Q: What are the target and the starting design?

A: The target is the copper chaperone PCu(A)C from an unclassified Streptomyces, possibly one domain of it, and the binder is a nanobody, numbered sequentially along its chain.

Target: MKKTSTDIKAKAKTAWIRWIPHKGVPHAGYITLENSSDKQYEITKVTSSDYRNIEFYEEIVDSESRSVVRRDKAIVTAKRGLAFEPGGFYLMFKEPTRSLTPGNSARVVFFLDDGTVFKIRMPIATSRENL

Starting design: QVQLQESGGGLVQPGGSLRLSCAASGRTFSRYAMSWFRQAPGKEREFVATASPDGAVTFYADSVQGRFTVSRDNAKNTVYLQMNSLKPEDTAVYYCAIIDEPLGGDYIDYWGQGTQVTVSS

Predicted structure:
Amino acid sequence: MKKTSTDIKAKAKTAWIRWIPHKGVPHAGYITLENSSDKQYEITKVTSSDYRNIEFYEEIVDSESRSVVRRDKAIVTAKRGLAFEPGGFYLMFKEPTRSLTPGNSARVVFFLDDGTVFKIRMPIATSRENL
Amino acid sequence: QVQLQESGGGLVQPGGSLRLSCAASGRTFSRYAMSWFRQAPGKEREFVATASPDGAVTFYADSVQGRFTVSRDNAKNTVYLQMNSLKPEDTAVYYCAIIDEPLGGDYIDYWGQGTQVTVSS
């Protein structure tokens, strides 16, 4: 059993997975993580018993274009944190292992480079306002 | 206002190839992910593939992985689906779509009218 992180917390009401009414389309996930420590952390993996694959992406937007880059790691800055939000980093939840619809939640585990984990239940919704 | 027009459908033998195109009119589509779906008679519409706004990241349904390739030309506002090693079970009407959640906005979807692909000997 991996130890729970004492430094990483989710900012209230920021965690959710956007449900898409089309079977097979990956679901974007958002969360703001806070880091209370003087130590920088790397999130190296995210898993869920409710999705077979979860990946990190960074969205880069300028006045005329939008680029998406897959990332292997996400940096949680010392004394600050990391926001997964539209126009920045986000999670992509792929291949649900069961039927998941608005009002359900997924159990999500973030793995840190120090060997600890952060666990959270992320609600599934059609929009932020419906959390 | 956005209009999506598919083309390139037709009749092809098993093992053959076909390239679908979807032209978008109105505005620059480099800000939107572009997707392909298909619907066979008597079945639900199913996801086939998607390309990120710049085309650098792609996703595929398991049933087409390794056989189909999605790509896009943002200068022409066009997305493509290259279909290789076609099988009878690939027979369907193929739709292109914008299925996206733009920055700070609500989920949107726009659909083309579809193009028929028939794989038969």
């Amino acid at each position: 059993m991996k130890k729970t992180s004492t430094d990483i917390k989710a900012k209230a009401k920021t965690a959710w997975i956007r449900w898409i009414p089309h079977k097979g389309v990956p679901h974007a996930g958002y969360i703001t993580l806070e880091n209370s420590s003087d130590k920088q952390y790397e999130i190296t993996k995210v898993t869920s018993s409710d999705y077979r694959n979860i990946e990190f992406y960074e969205e880069i937007v300028d006045s005329e274009s939008r680029s998406v880059v897959r990332r292997d790691k996400a940096i949680v800055t010392a004394k600050r944190g990391l926001a997964f939000e539209p126009g920045g980093f986000y999670l992509m939840f792929k291949e649900p292992t069961r039927s998941l619809t608005p009002g359900n939640s997924a159990r999500v585990v973030f793995f840190l480079d120090d060997g600890t984990v952060f666990k959270i239940r992320m609600p599934i919704a059609t929009s932020r306002e419906n959390l | 206002q956005v209009q999506l027009q598919e083309s390139g459908g037709g009749l092809v033998q098993p093992g053959g190839s076909l390239r679908l195109s979807c032209a978008a009119s109105g505005r620059t589509f480099s800000r939107y992910a572009m997707s392909w779906f298909r619907q066979a008679p008597g079945k639900e519409r199913e996801f086939v593939a998607t390309a990120s706004p710049d085309g650098a990241v792609t996703f595929y349904a398991d049933s087409v992985q390794g056989r189909f390739t999605v790509s896009r030309d943002n200068a022409k506002n066009t997305v493509y689906l290259q279909m290789n090693s076609l099988k009878p079970e690939d027979t369907a009407v193929y739709y292109c779509a914008i299925i996206d959640e733009p920055l700070g906005g609500d989920y949107i979807d726009y659909w083309g009218q579809g193009t028929q692909v028939t794989v038969s000997s």

Nothing here is measured: structures and effects on binding all come from computation.

Q: How does the nanobody sit?

A: Its CDR2 lies against target Y57 and the strand carrying R66 to V68. Framework residues F37, F47 and W111 cover the target loop from H22 to V25. In CDR3, D100 and E101 form salt bridges with target R66 and R18, respectively.

Q: Is the P53A, D100G mutant a predicted downgrade from the start?

A: Yes, a large one. Binder P53 rests on target R66 and V68, and D100 pairs with R66. The mutant has no reliable pose, so new contacts cannot be read. Both changes remove a partner of R66 and may loosen their loops, but their effects cannot be separated.

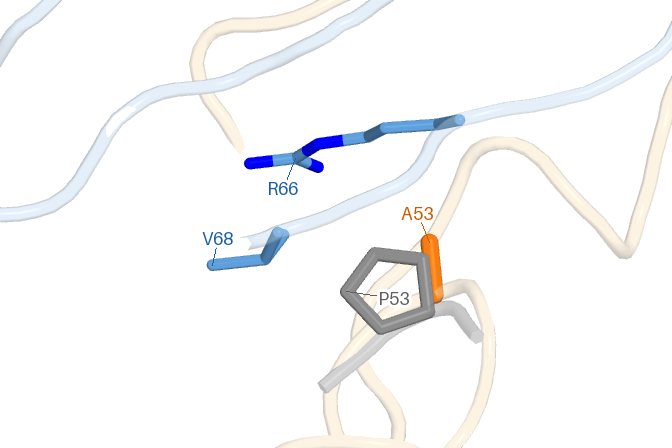
P53A is shown with target R66 and V68, the old side chain in gray, the new in orange and target residues in blue. These views use one predicted model apiece and draw its polar contacts as dashes; only those that persist from model to model count as bonds in the text.

Q: Would you keep E101W or drop it?

A: Keep it; predicted binding improves, and it becomes the working design. The glutamate's salt bridge to target R18 and hydrogen bond to Y30 give way to tryptophan packing against R18 and I20. Burying a broad ring plausibly repays more than an exposed charge pair.

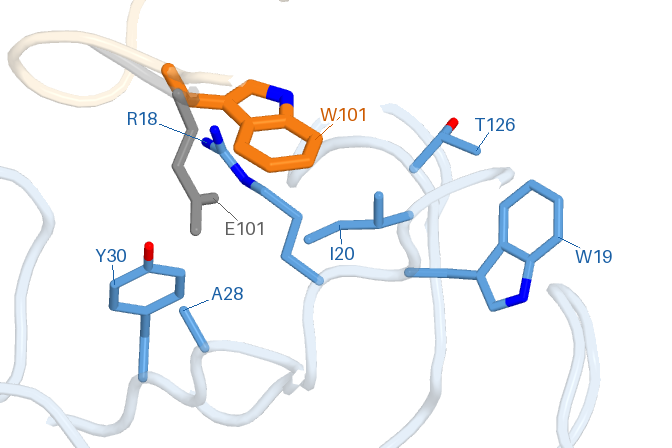
E101W is shown with target R18, I20, A28 and Y30.

Q: Judge S52A with L103F: does predicted binding drop?

A: No, it climbs, and both are carried forward. Binder position 52 touches target V68 either way, while 103 moves from target V61 to Y90, an aromatic partner. Binder W101 leaves target R18 for V25 and P26, hydrogen-bonding to the P26 backbone. CDR3 seems to find a better seat, though neither change can claim sole credit.

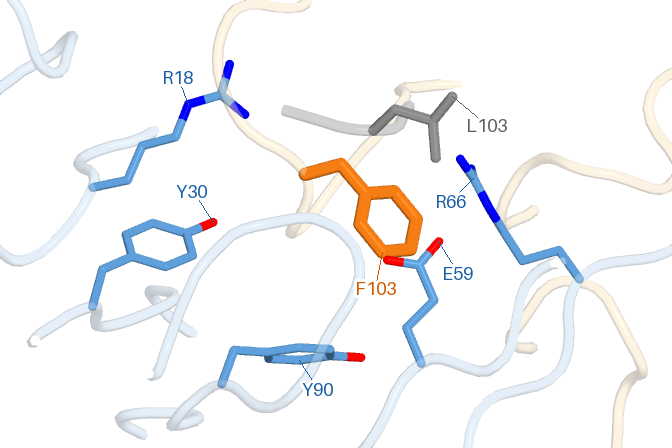
L103F is shown with target R66 and Y90, the old binder laid onto the new pose.

Q: How is P102Y with G104W predicted to fare against the working design?

A: Worse. Binder P102 nestles against target A28, Y90 and M92; tyrosine keeps Y90 and reaches R66 instead of the others. Position 104 goes from grazing target R18 to packing on P86, and binder W101 loses its bond to target P26. Two bulky rings may distort the loop.

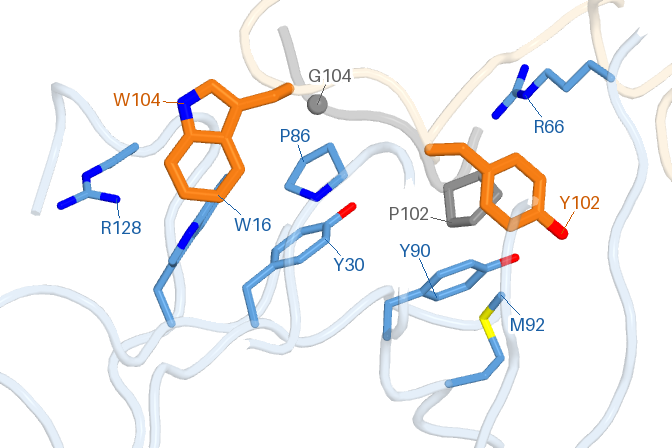
P102Y and G104W are shown with target R66, P86, Y90 and M92.

Q: Should V57I with F59K count as a predicted downgrade?

A: Yes, a severe one, with no dependable pose. In the working design, binder V57 touches target Y57 and V68, and F59 touches target Y57 and M92. A charge on that greasy patch, near target K94, could be costly, but isoleucine may contribute too.

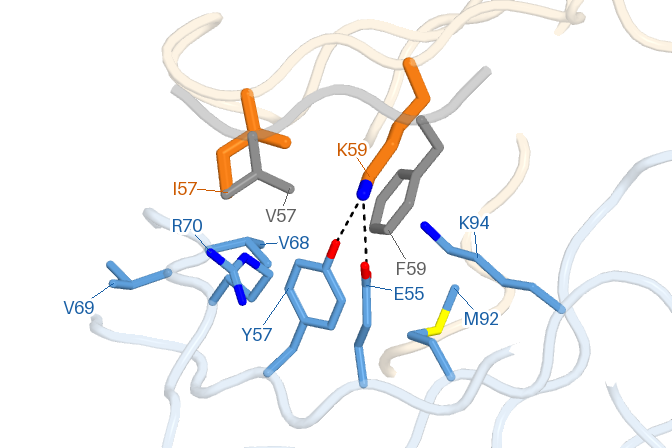
F59K and V57I are shown with target Y57, V68, M92 and K94.

Q: Keep or drop the mutant with F59Q, I99R, G104H and G105D?

A: Drop it; predicted binding suffers. Binder Q59 touches target P26 and hydrogen-bonds to Y57, but gives up M92. Position 99 still only skims the target. Binder H104 bonds to target Y30, and D105 forms a salt bridge with R18, where both glycines hardly made contact. Binder W101 leaves target I20 and V25, so the polar gains may not cover the lost packing.

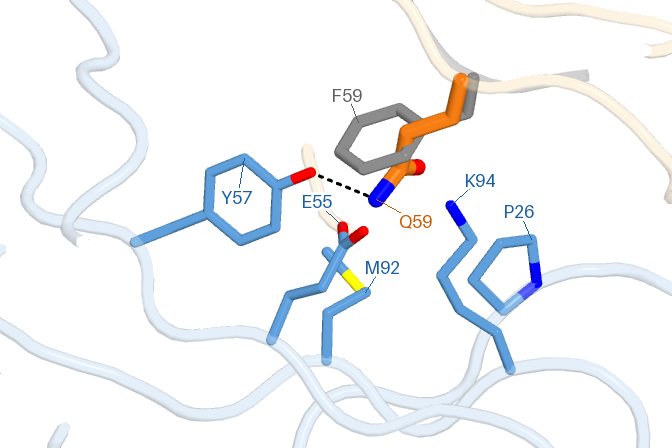
F59Q is shown with target P26, Y57 and M92.

Q: Does computed binding fall with S30D, F59L, I99L and D100Q?

A: No, it rises, and all four join the working design. Binder L59 keeps target M92 and trades Y57 for P26, while L99 settles against target H22, which isoleucine only brushed. Neither D30 nor Q100 makes a lasting contact. Better nonpolar fit is a plausible reason, though no change is isolated.

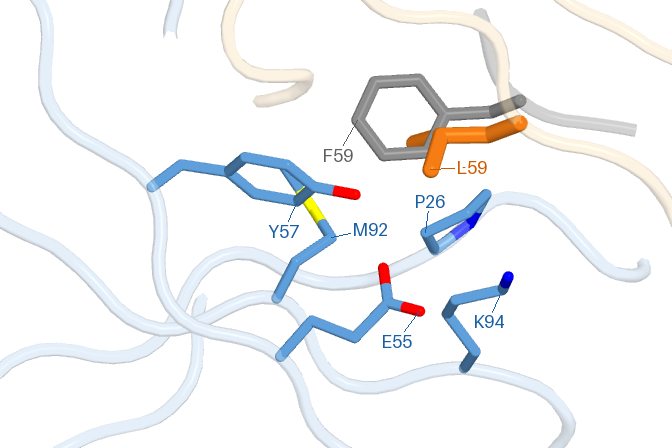
F59L is shown with target P26, Y57 and M92.

Q: How does A33G with Y107D compare in the predictions?

A: It fares better, and both stay. Neither position holds the target steadily before or after, so direct contacts do not explain it. Elsewhere, binder W101 gains target A28 and Y90, and binder R31 bonds to the target S65 backbone, suggesting an indirect effect.

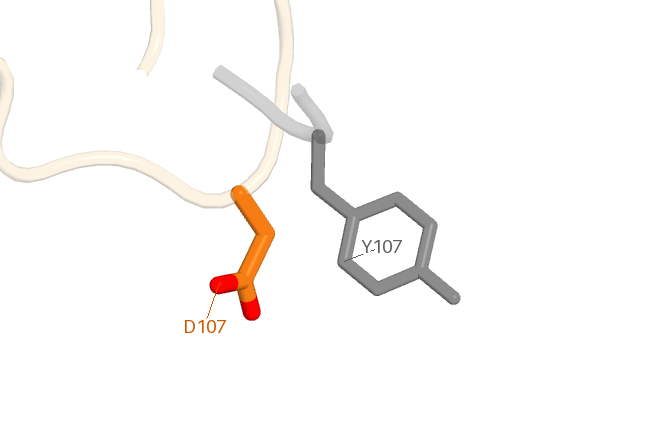
Y107D is shown with the old binder laid onto the new pose and no target residue near enough to draw.

Q: Is V57L with L99T expected to be a step down?

A: No, essentially a lateral move, so the working design stands. Binder L57 keeps target Y57 and V68 but loses V69, and T99 lets go of target H22. The pose shifts, and binder W101 swaps its bond to target P26 for one to R66. Gains and losses appear to cancel.

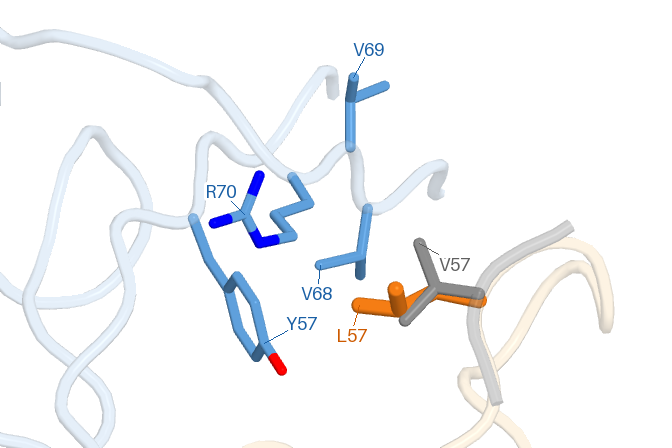
V57L is shown with target Y57, V68 and V69.

Q: Would you keep F103Y?

A: Drop it; modelled binding weakens. Binder F103 now lies against target V68 and M92, its backbone bonded to R66. Tyrosine moves to target I20 and V25, and binder W101 loses target A28 and Y90. The added hydroxyl may suit the original nonpolar seat poorly.

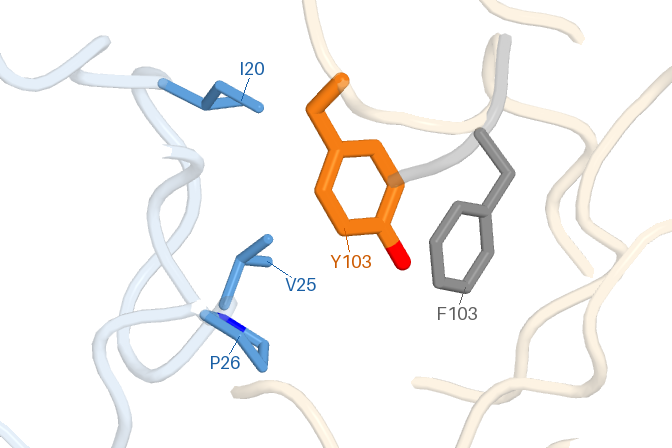
F103Y is shown with target I20, V25 and P26, the old binder laid onto the new pose.

Q: Judge L59H: does predicted binding drop?

A: Yes, sharply. Leucine, currently against target Y57, gives way to a histidine that touches P26 and K94 and hydrogen-bonds to K94. Despite that bond, this lone change suggests that a polar side chain is a poor substitute on this largely hydrophobic patch.

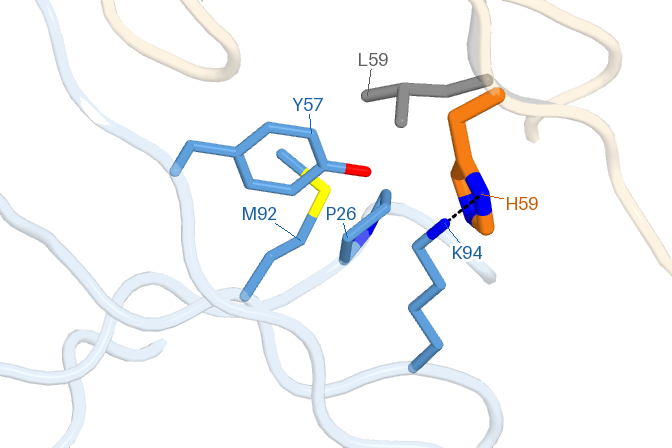
L59H is shown with target P26, Y57 and K94.

Q: What is the forecast for V57F with F103Y?

A: It fares far worse. Binder F57 retains target Y57 and V68 but loses V69. Binder Y103 keeps only target V68, without M92 or the R66 bond. Since F103Y alone costs less, the ring at 57 probably adds to the damage.

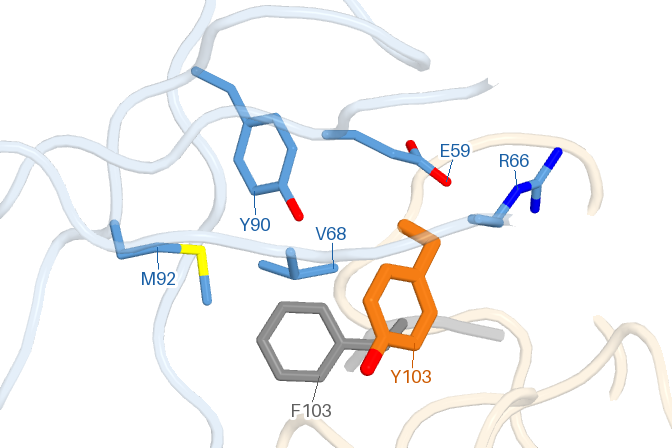
F103Y is shown with target R66, V68 and M92.

Q: Is V57F with L99I a predicted downgrade?

A: Yes, a large one. Binder F57 again loses target V69, although I99 keeps target H22 and adds V25. Binder A52 comes off target V68, and F47 off P26. Leucine at 57 also loses V69, in a mutant that holds level, so the ring's bulk is the likelier problem.

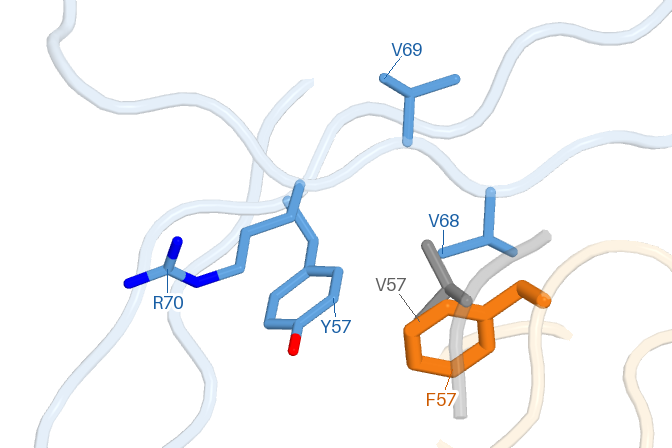
V57F is shown with target Y57, V68 and V69.

Q: Keep or drop F103I?

A: Drop it; computed binding suffers. Isoleucine touches only target V25, giving up phenylalanine's hold on V68, M92 and R66. Binder W101 takes over target R66 and V68 but leaves I20 and P26. A smaller, branched side chain apparently cannot replace the flat ring.

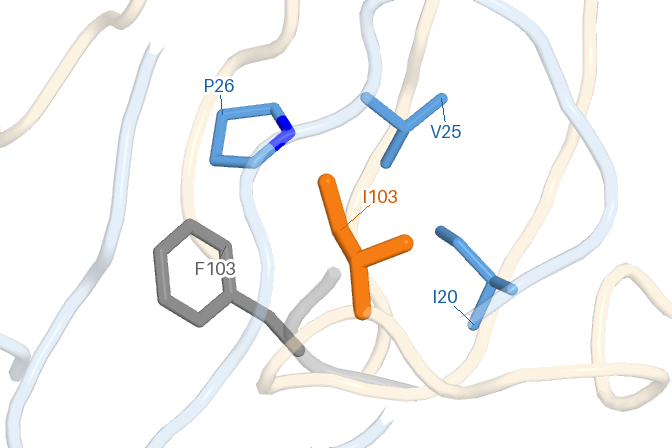
F103I is shown with target I20, V25 and P26, the old binder laid onto the new pose.

Q: Does predicted binding decline with L59M and L99A?

A: No, it climbs, making this the working design. Where leucine touches target Y57, binder M59 spans P26, Y57, M92 and K94, while A99 releases target H22. The pose shifts, bringing binder W101 to target R66, V68 and Y90. Flexible, nonpolar methionine may fill the patch better, though alanine could help the shift.

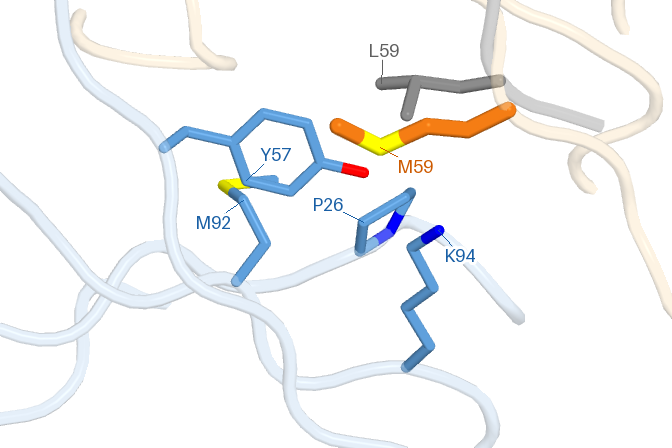
L59M is shown with target P26, Y57, M92 and K94.

Q: How does R31H with G104D fare in the predictions?

A: About equally, so neither is adopted. Binder position 31 bonds to target R66 through its backbone with either side chain. At 104, a backbone bond to target R18 gives way to a salt bridge with R18 and a hydrogen bond to Y30. The cost of stripping water from those groups may offset the gain.

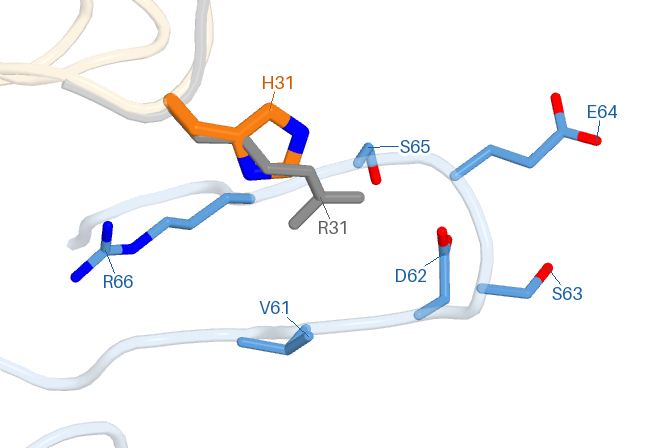
R31H is shown with target S63, S65 and R66.

Q: Which design is best overall?

A: The one that takes on L59M and L99A, predicted to bind far better than the start, with a confidently modelled interface. Altogether it carries S30D, A33G, S52A, F59M, I99A, D100Q, E101W, L103F and Y107D.

Final design: QVQLQESGGGLVQPGGSLRLSCAASGRTFDRYGMSWFRQAPGKEREFVATAAPDGAVTMYADSVQGRFTVSRDNAKNTVYLQMNSLKPEDTAVYYCAIAQWPFGGDDIDYWGQGTQVTVSS

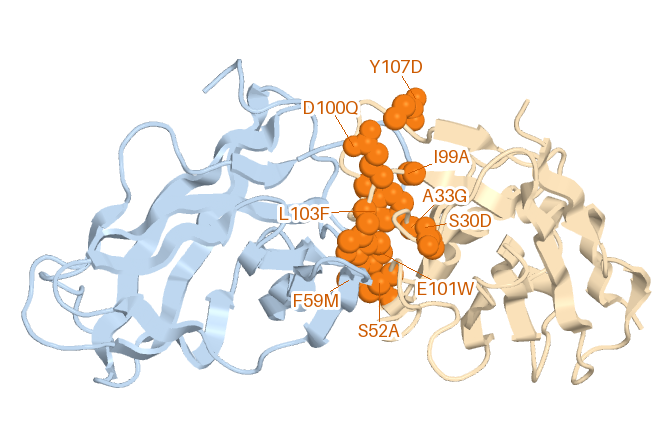
The final complex is shown with the target in pale blue, the binder in pale orange and side chains differing from the start as orange spheres.

Q: What does this target want from a binder?

A: The predictions favor fitted nonpolar packing. In CDR3, that means tryptophan at 101 against target V68 and Y90, proline at 102 against Y90 and M92, and phenylalanine at 103, finally against I20 and P26. In CDR2, they favor a modest aliphatic residue at 57 on target Y57 and V68, and a flexible hydrophobic one at 59 between target P26, Y57, M92 and K94. Binder F37, F47 and W111 cover the target's H22 loop, while the backbones of binder 31 and 101 hold target R66.

The predictions argue against polar or charged residues at binder 59 and tyrosine or isoleucine at 103. Less certainly, since these come in combinations, they disfavor a ring at 57, bulky rings at 102 and 104, and changing P53 and D100 to alanine and glycine together. Mutants that add a salt bridge to target R18 show no predicted gain.